Q: The starting design is a 90-residue minibinder against methionine–tRNA ligase. How does it sit on the target?

Target: MESQQQQAAPAAQQPAAAPAPIPATITYDDFAKLALRVATIVEAAAIEKSKKLLRLQIDLGNNERRQILAGIKEHYAPEQLVGRQIVVIANLAPREVIKGETSYGMLLAAHDAATGKVILVAPSDVAGPGSKVS

Starting binder: GEAFDYEELYDLFIDFVERIEEIESEYELFALFDAYEDQLDYYRDKAAESGGGGEEESFIEEILEKMEELKEEFLERLRRRRRRRRRAAQ

Predicted starting complex, target first:
């Protein structure tokens, strides 16, 4: 891993600027650990006692369905989501997000600072459920 | 009834306490806190619907304060662990 102490002098131009938010570099092997897949949402429901979470049933192809939880209820009604495609990380360790509700993956979303909106990341065209994203 | 059940609120807090012990990263810590803060906000709305449950609101705020204290404690614990691992790698 190369040292970062020798960063070129961007401070000479605009010393008040904050550092970029992009984390340190990773290797291809790090990226290759992620199972990014296209999924189709087949059911969506509100979770009792949560104002932010939706329970989604997603189709990952080959008759594989699974549940994920997503904090998108303030941005999407459940009926808007059925049939939509999203990008998910399919090999994230299961997480019991709240008692009795376990998520088996995580969808990707853009957080638009200008509007405060959460915008789902999706393929630009229809892809088979379970398609690898790289 | 269950909107006014502060046994449920206390159980929620105990569940948070038990689960924060299992957190291994700052991301997991903030995600846990956000999910439980969301649930407290649901109960805050329920207290307001009952005609202004001042006692319930006060209890909710006490729980939130304790959750924030725990979050800060565990955040420091995680940062100390990261510092020790960096030193051991040198």
């Amino acid at each position: 891993m190369e040292s970062q102490q020798q960063q070129a002098a961007p401070a000479a131009q605009q010393p008040a600027a904050a550092p970029a938010p992009i984390p340190a570099t990773i290797t291809y092997d790090d990226f290759a650990k992620l199972a990014l897949r296209v999924a189709t949402i087949v059911e969506a429901a509100a979770i009792e006692k949560s104002k932010k979470l939706l329970r989604l049933q997603i189709d990952l192809g080959n008759n594989e369905r699974r549940q994920i939880l997503a904090g998108i209820k303030e941005h999407y009604a459940p009926e808007q989501l059925v049939g939509r495609q999203i990008v998910v990380i399919a090999n994230l360790a299961p997480r019991e997000v709240i008692k009795g509700e376990t998520s088996y993956g995580m969808l990707l979303a853009a957080h638009d600072a200008a509007t405060g909106k959460v915008i789902l990341v999706a393929p630009s065209d229809v892809a088979g459920p379970g398609s690898k994203v790289s | 009834g269950e909107a006014f059940d502060y046994e449920e609120l206390y159980d929620l807090f105990i569940d948070f306490v038990e689960r924060i012990e299992e957190i291994e990263s700052e991301y997991e810590l903030f995600a846990l806190f956000d999910a439980y803060e969301d649930q407290l906000d649901y109960y805050r709305d329920k207290a307001a619907e009952s005609g202004g449950g001042g006692e319930e609101e006060s209890f909710i705020e006490e729980i939130l304060e304790k959750m924030e204290e725990l979050k800060e404690e565990f955040l420091e614990r995680l940062r100390r662990r990261r510092r020790r691992r960096r030193r051991a790698a040198q």

A: The structures and binding outcomes here are all computed, not measured. The binder's second helix lies against a lysine-rich target loop, Lys49 to Lys52, using Asp38, Asp41, Tyr42 and Asp45, while its Ala35 and Gln39 rest on target strand residues Val97 and Ile98. From the first helix, Glu8, Asp15 and Arg19 reach target Lys49, Lys99 and Glu96, respectively.

Q: What does D38K/Y42W do?

A: Binder Asp38 hydrogen-bonds to target Ser50 and the backbone of Lys51 and Lys52; Tyr42 lies against target Lys49 and Lys51. Predicted affinity decreases sharply, and no reliable pose emerges. Lysine probably suits this positive loop poorly, though the two edits are not separated.

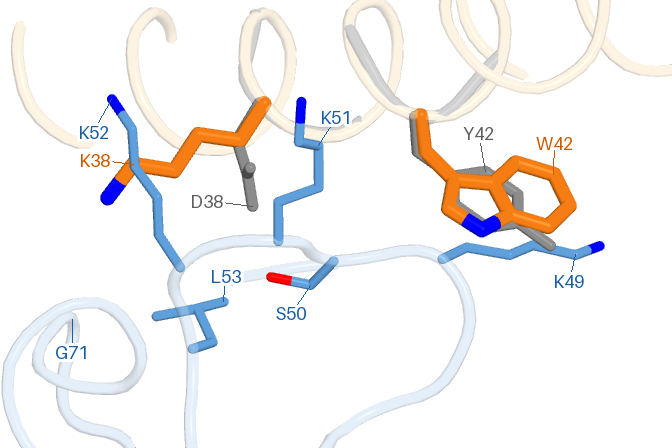
D38K/Y42W overlaid on the earlier pose at target Lys49 to Leu53, with old side chains gray, new ones orange and target residues blue. Throughout, dashed lines are the polar contacts of just the one model drawn; the description keeps to bonds found in a majority of the models.

Q: And E8N/D38S?

A: Binder Glu8 forms a salt bridge with target Lys49, and Asp38 holds the same loop. The mutant ranks far worse, with no dependable placement. Removing two negative charges plausibly weakens attraction to the lysines.

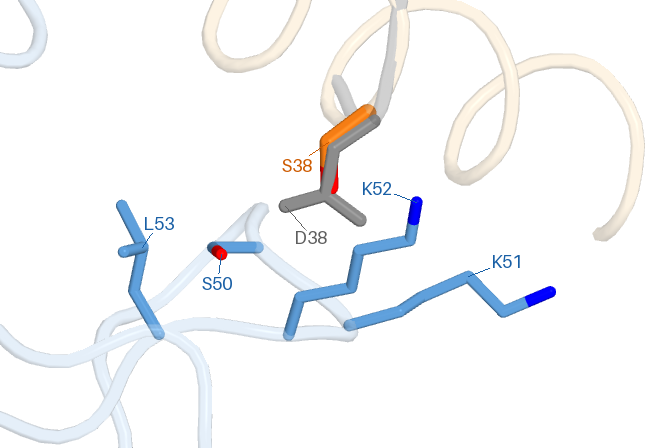
D38S overlaid on the earlier pose beside target Ser50 to Leu53.

Q: What about Y27F?

A: Tyr27, on the binder's second helix, grazes target Arg95 and Met106. Computed binding is essentially unchanged, so the start remains the running best. Phe27 still brushes Arg95, suggesting that the hydroxyl contributes little.

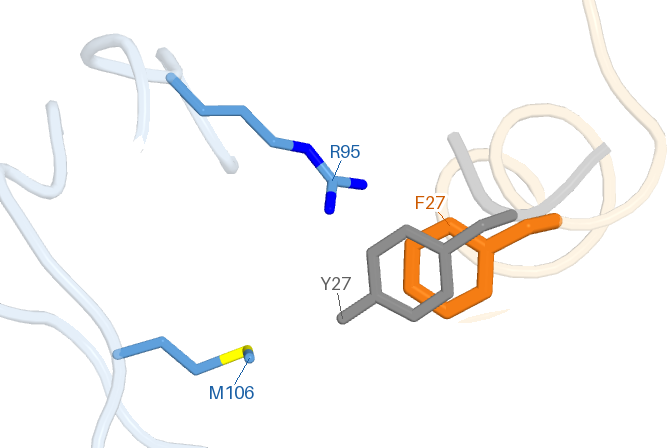
Y27F with target Arg95 and Met106.

Q: How does Y36I/D38N fare?

A: Binder Tyr36 lightly touches target Val97, Ile98 and Lys99, while Asp38 bonds to the lysine loop. This is a much poorer predicted binder, without a trustworthy pose. Asparagine keeps aspartate's shape but loses its charge, which may matter beside backbone NH groups, although Y36I could contribute.

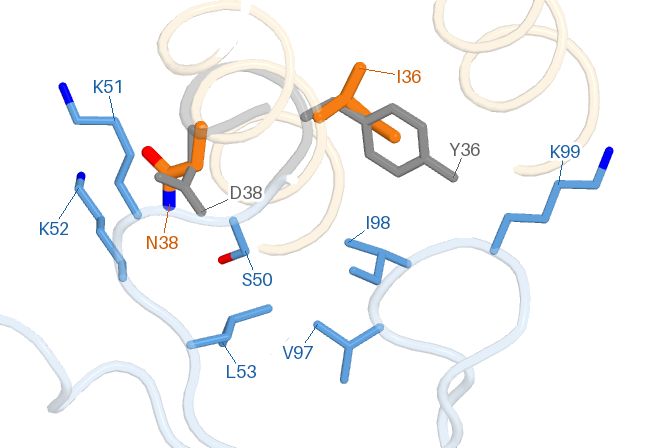
Y36I/D38N overlaid on the earlier pose near target Ser50 to Leu53 and Val97 to Lys99.

Q: And D38T/Y42Q?

A: Both original residues sit against the target's lysine loop. Computed binding goes down steeply, and the placement is uncertain. Losing a carboxylate and an aromatic ring together probably leaves little to hold that loop.

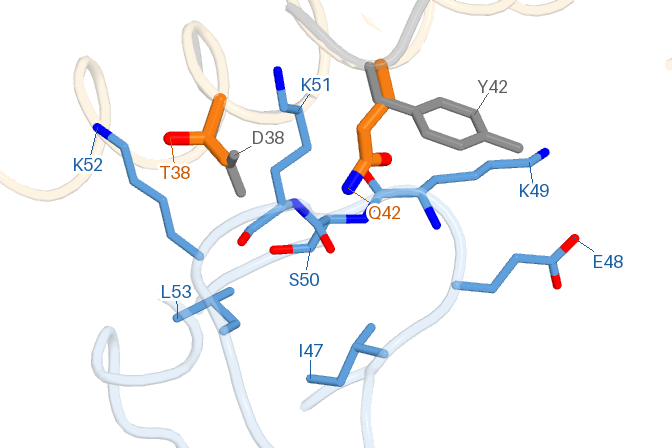
D38T/Y42Q overlaid on the earlier pose along target Ile47 to Leu53.

Q: What happens with R19H?

A: Binder Arg19 rests on target Glu96 and hydrogen-bonds to its backbone. The edit is expected to hurt. His19 only skims Glu96, the pose shifts, and binder Asp15 loses its packing against target Lys99. Histidine may be too short to span the gap.

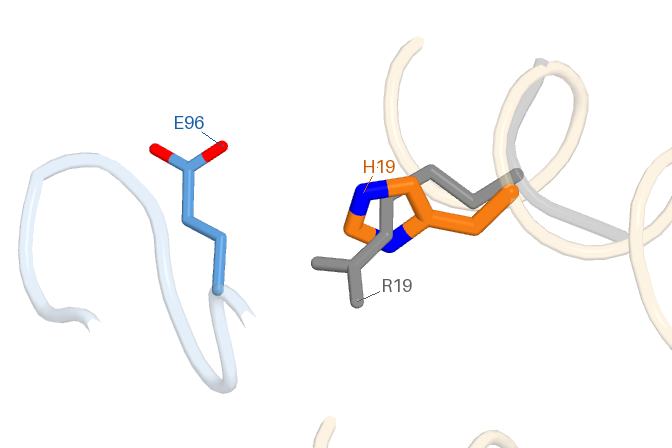
R19H beside target Glu96, with the old binder overlaid on the new pose.

Q: What of D15S/D38G?

A: Binder Asp15 leans on target Lys99, and Asp38 engages target Ser50 to Lys52. Predicted affinity decreases. Ser15 hardly reaches Lys99, while Gly38 makes a backbone-to-backbone hydrogen bond with Lys51. The binder shifts, bringing its Tyr27, Glu28 and Tyr36 onto target Met106, Arg95 and Ile98. Glycine may permit a close approach that partly offsets the missing aspartate.

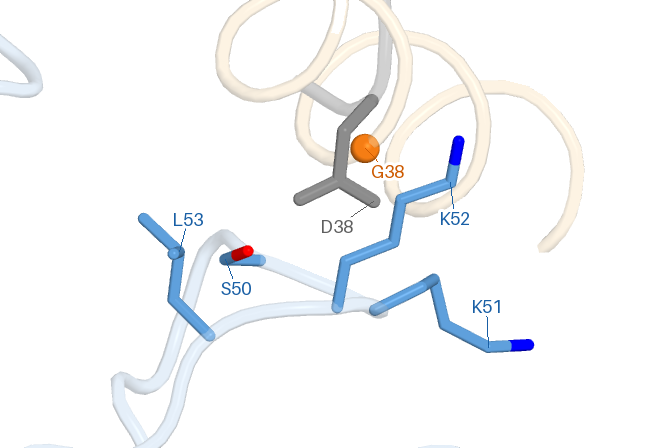
D38G with target Ser50 to Leu53.

Q: How about Y27F/Y36H?

A: Both binder tyrosines make only glancing contacts, Tyr27 with target Arg95 and Met106, and Tyr36 with target Val97 to Lys99. The mutant ranks better and becomes the running best. Neither new residue touches the target steadily; the pose shifts, and binder Arg19 loses its packing against target Glu96. These contacts do not explain the gain. Y27F alone is neutral, which points to Y36H or the combination.

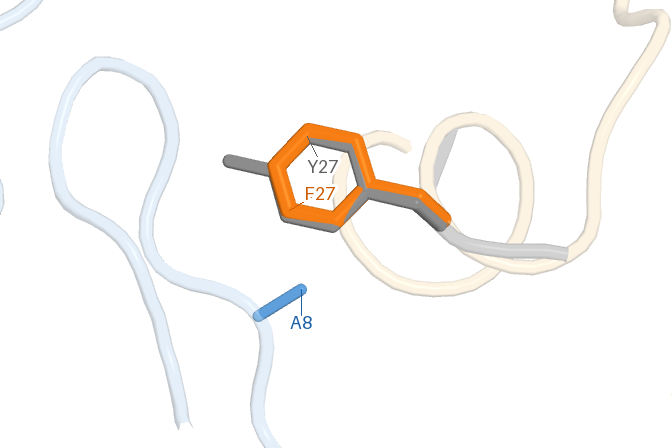
Y27F with target Ala8, the old binder overlaid on the new pose.

Q: What does A31E/Y42W do?

A: On the running best's second helix, Ala31 just brushes target Arg95, and Tyr42 rests on target Lys49. Predicted affinity increases, and both edits carry forward. Glu31 lies against Arg95 and forms a salt bridge, while Trp42 covers target Lys49, Ser50 and Lys51. In the shifted pose, binder Phe27 and Asp45 settle on target Met106 and Lys51. Charge pairing and a broader ring may both help, but neither is isolated.

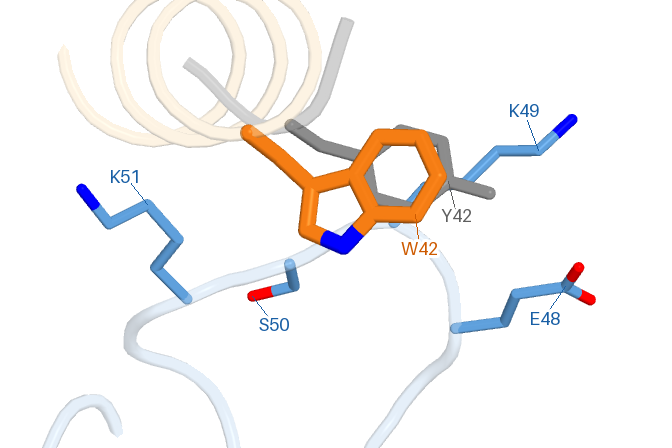
Y42W with target Glu48 to Lys51.

Q: And E8R/E31R?

A: These binder glutamates form salt bridges with target Lys49 and Arg95, respectively. Computed binding goes down. Each arginine now sits near a positive charge, so repulsion is the likely cause, even though Arg31 still packs against Arg95. Binder Asp15 also loses its packing with target Lys99.

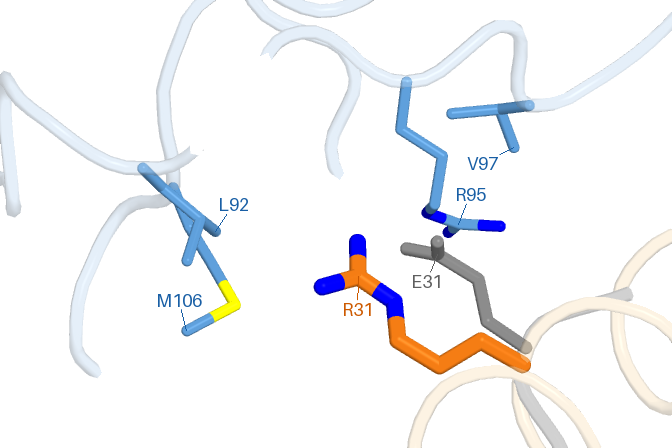
E31R among target Leu92, Arg95, Val97 and Met106.

Q: How does D15E/Q39M compare?

A: Binder Asp15 contacts target Lys99, and Gln39 contacts target Ile98. The mutant ranks about level with the running best and is not kept. With a shift in pose, Glu15 stays on Lys99, and Met39 touches target Lys49 as well as Ile98. The added contact brings no evident benefit.

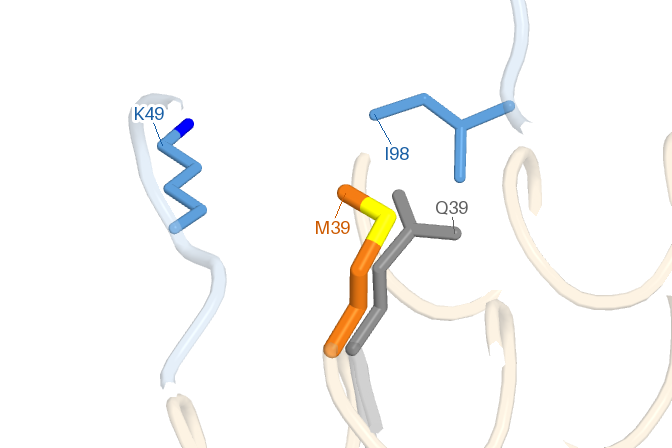
Q39M with target Lys49 and Ile98.

Q: What about D38H/D41W?

A: Binder Asp38 still bonds to the lysine loop, whereas Asp41 now only grazes target Lys51. Predicted affinity decreases greatly, leaving no credible pose. Two rings replacing two acids may crowd the loop and weaken its attraction to the binder.

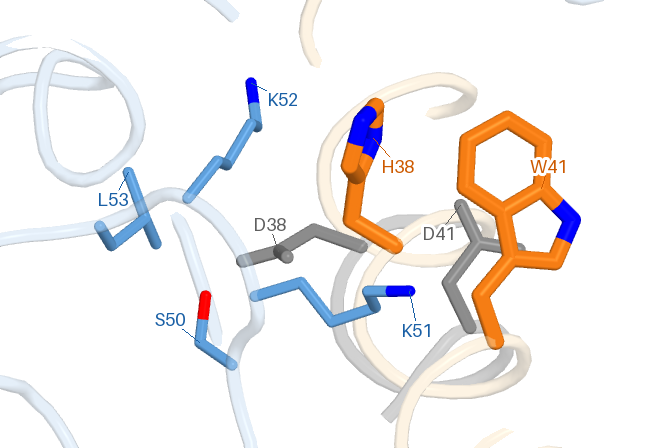
D38H/D41W beside target Ser50 to Leu53.

Q: What happens with R19M?

A: In the running best, Arg19 hydrogen-bonds to the backbone of target Glu96. The mutant is a better predicted binder and takes over as the running best. Met19 packs against target Glu96 and Ile98, while binder Phe27 and His36 gain contacts with target Arg95 and Ile98. A flexible, nonpolar chain seems to fit this strand better than charged arginine or the shorter histidine.

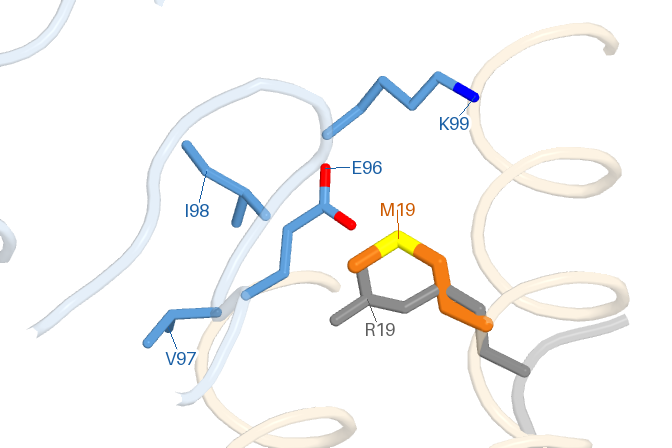
R19M along target Glu96 to Lys99.

Q: And W42E?

A: Binder Trp42 spreads across target Lys49, Ser50 and Lys51. This edit is expected to hurt badly. Glu42 keeps only the Lys49 contact. Although an acid might seem suited to lysines, this position apparently needs a broad surface against their hydrocarbon stems.

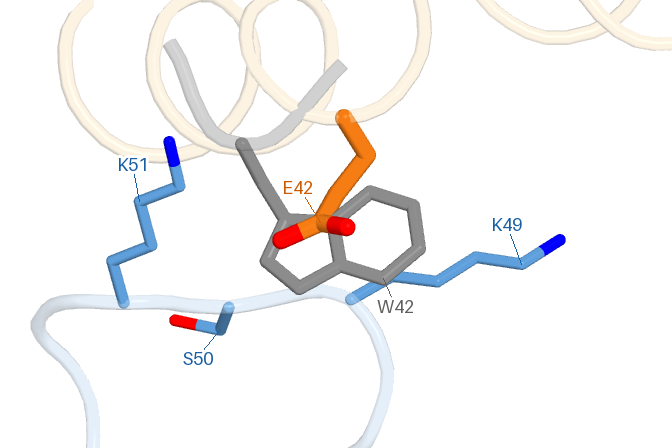
W42E with target Lys49, Ser50 and Lys51.

Q: How does D38W/W42E fare?

A: Binder Asp38 supplies hydrogen bonds to the lysine loop, and Trp42 supplies packing. The mutant ranks far worse and cannot be placed reliably. The acid and ring are evidently not interchangeable, though W42E alone could account for a large drop.

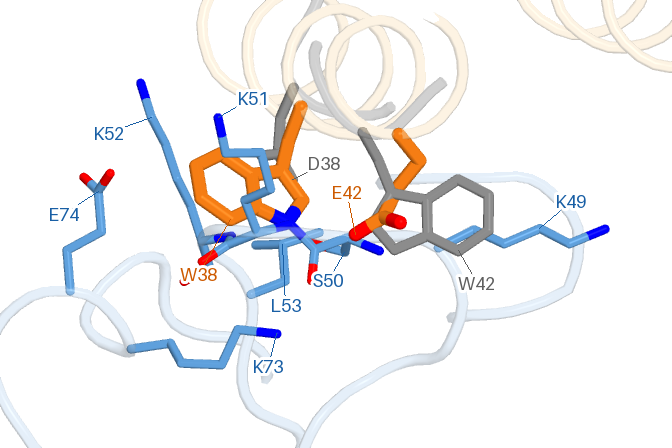
D38W/W42E overlaid on the earlier pose near target Lys49 to Leu53, Lys73 and Glu74.

Q: What does M19H/Q39D do?

A: Binder Met19 lies on target Glu96 and Ile98, while Gln39 now only skims target Lys49 and Ile98. Computed binding goes down sharply, with no convincing pose. Histidine probably forfeits methionine's packing, and aspartate may be unwelcome beside nonpolar Ile98, but their shares are unknown.

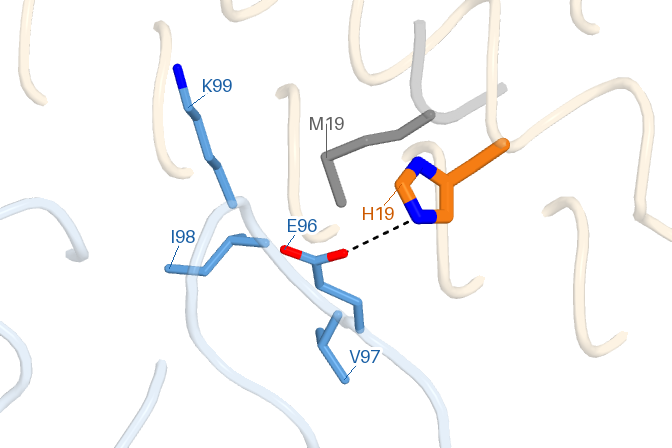
M19H with target Glu96 to Lys99.

Q: Which design is best overall?

A: The one carrying R19M/Y27F/A31E/Y36H/Y42W. It ranks far better than the start, and its interface is predicted with confidence.

Final binder: GEAFDYEELYDLFIDFVEMIEEIESEFELFELFDAHEDQLDWYRDKAAESGGGGEEESFIEEILEKMEELKEEFLERLRRRRRRRRRAAQ

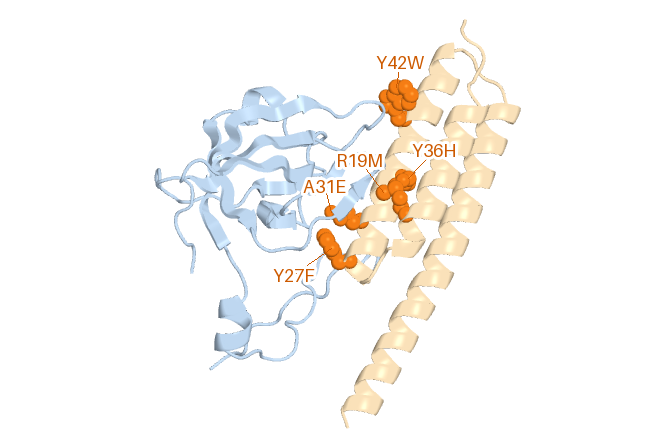
The final complex, with the target pale blue, the binder pale orange and the side chains that differ from the start as orange spheres.

Q: So what does this target want from a binder?

A: At the target's lysine loop, the predictions favor aspartate at binder position 38 for hydrogen bonding and a broad aromatic, here tryptophan, at 42. Around them, binder Glu8 and Asp45 pair with target Lys49 and Lys51, and binder Tyr43 hydrogen-bonds to Lys49.

Along the target's Arg95 to Ile98 strand, they favor glutamate at binder position 31 facing Arg95 and flexible, nonpolar methionine at 19. Binder Phe27, Ala35 and His36 add packing there, and Asp15 rests on target Lys99.

They disfavor positive charges at binder positions 8 and 31 together, histidine at 19, and glutamate in place of the ring at 42. Every mutant replacing Asp38 also ranks worse, usually by a wide margin, so it looks worth keeping, although each of those mutants carries a second edit.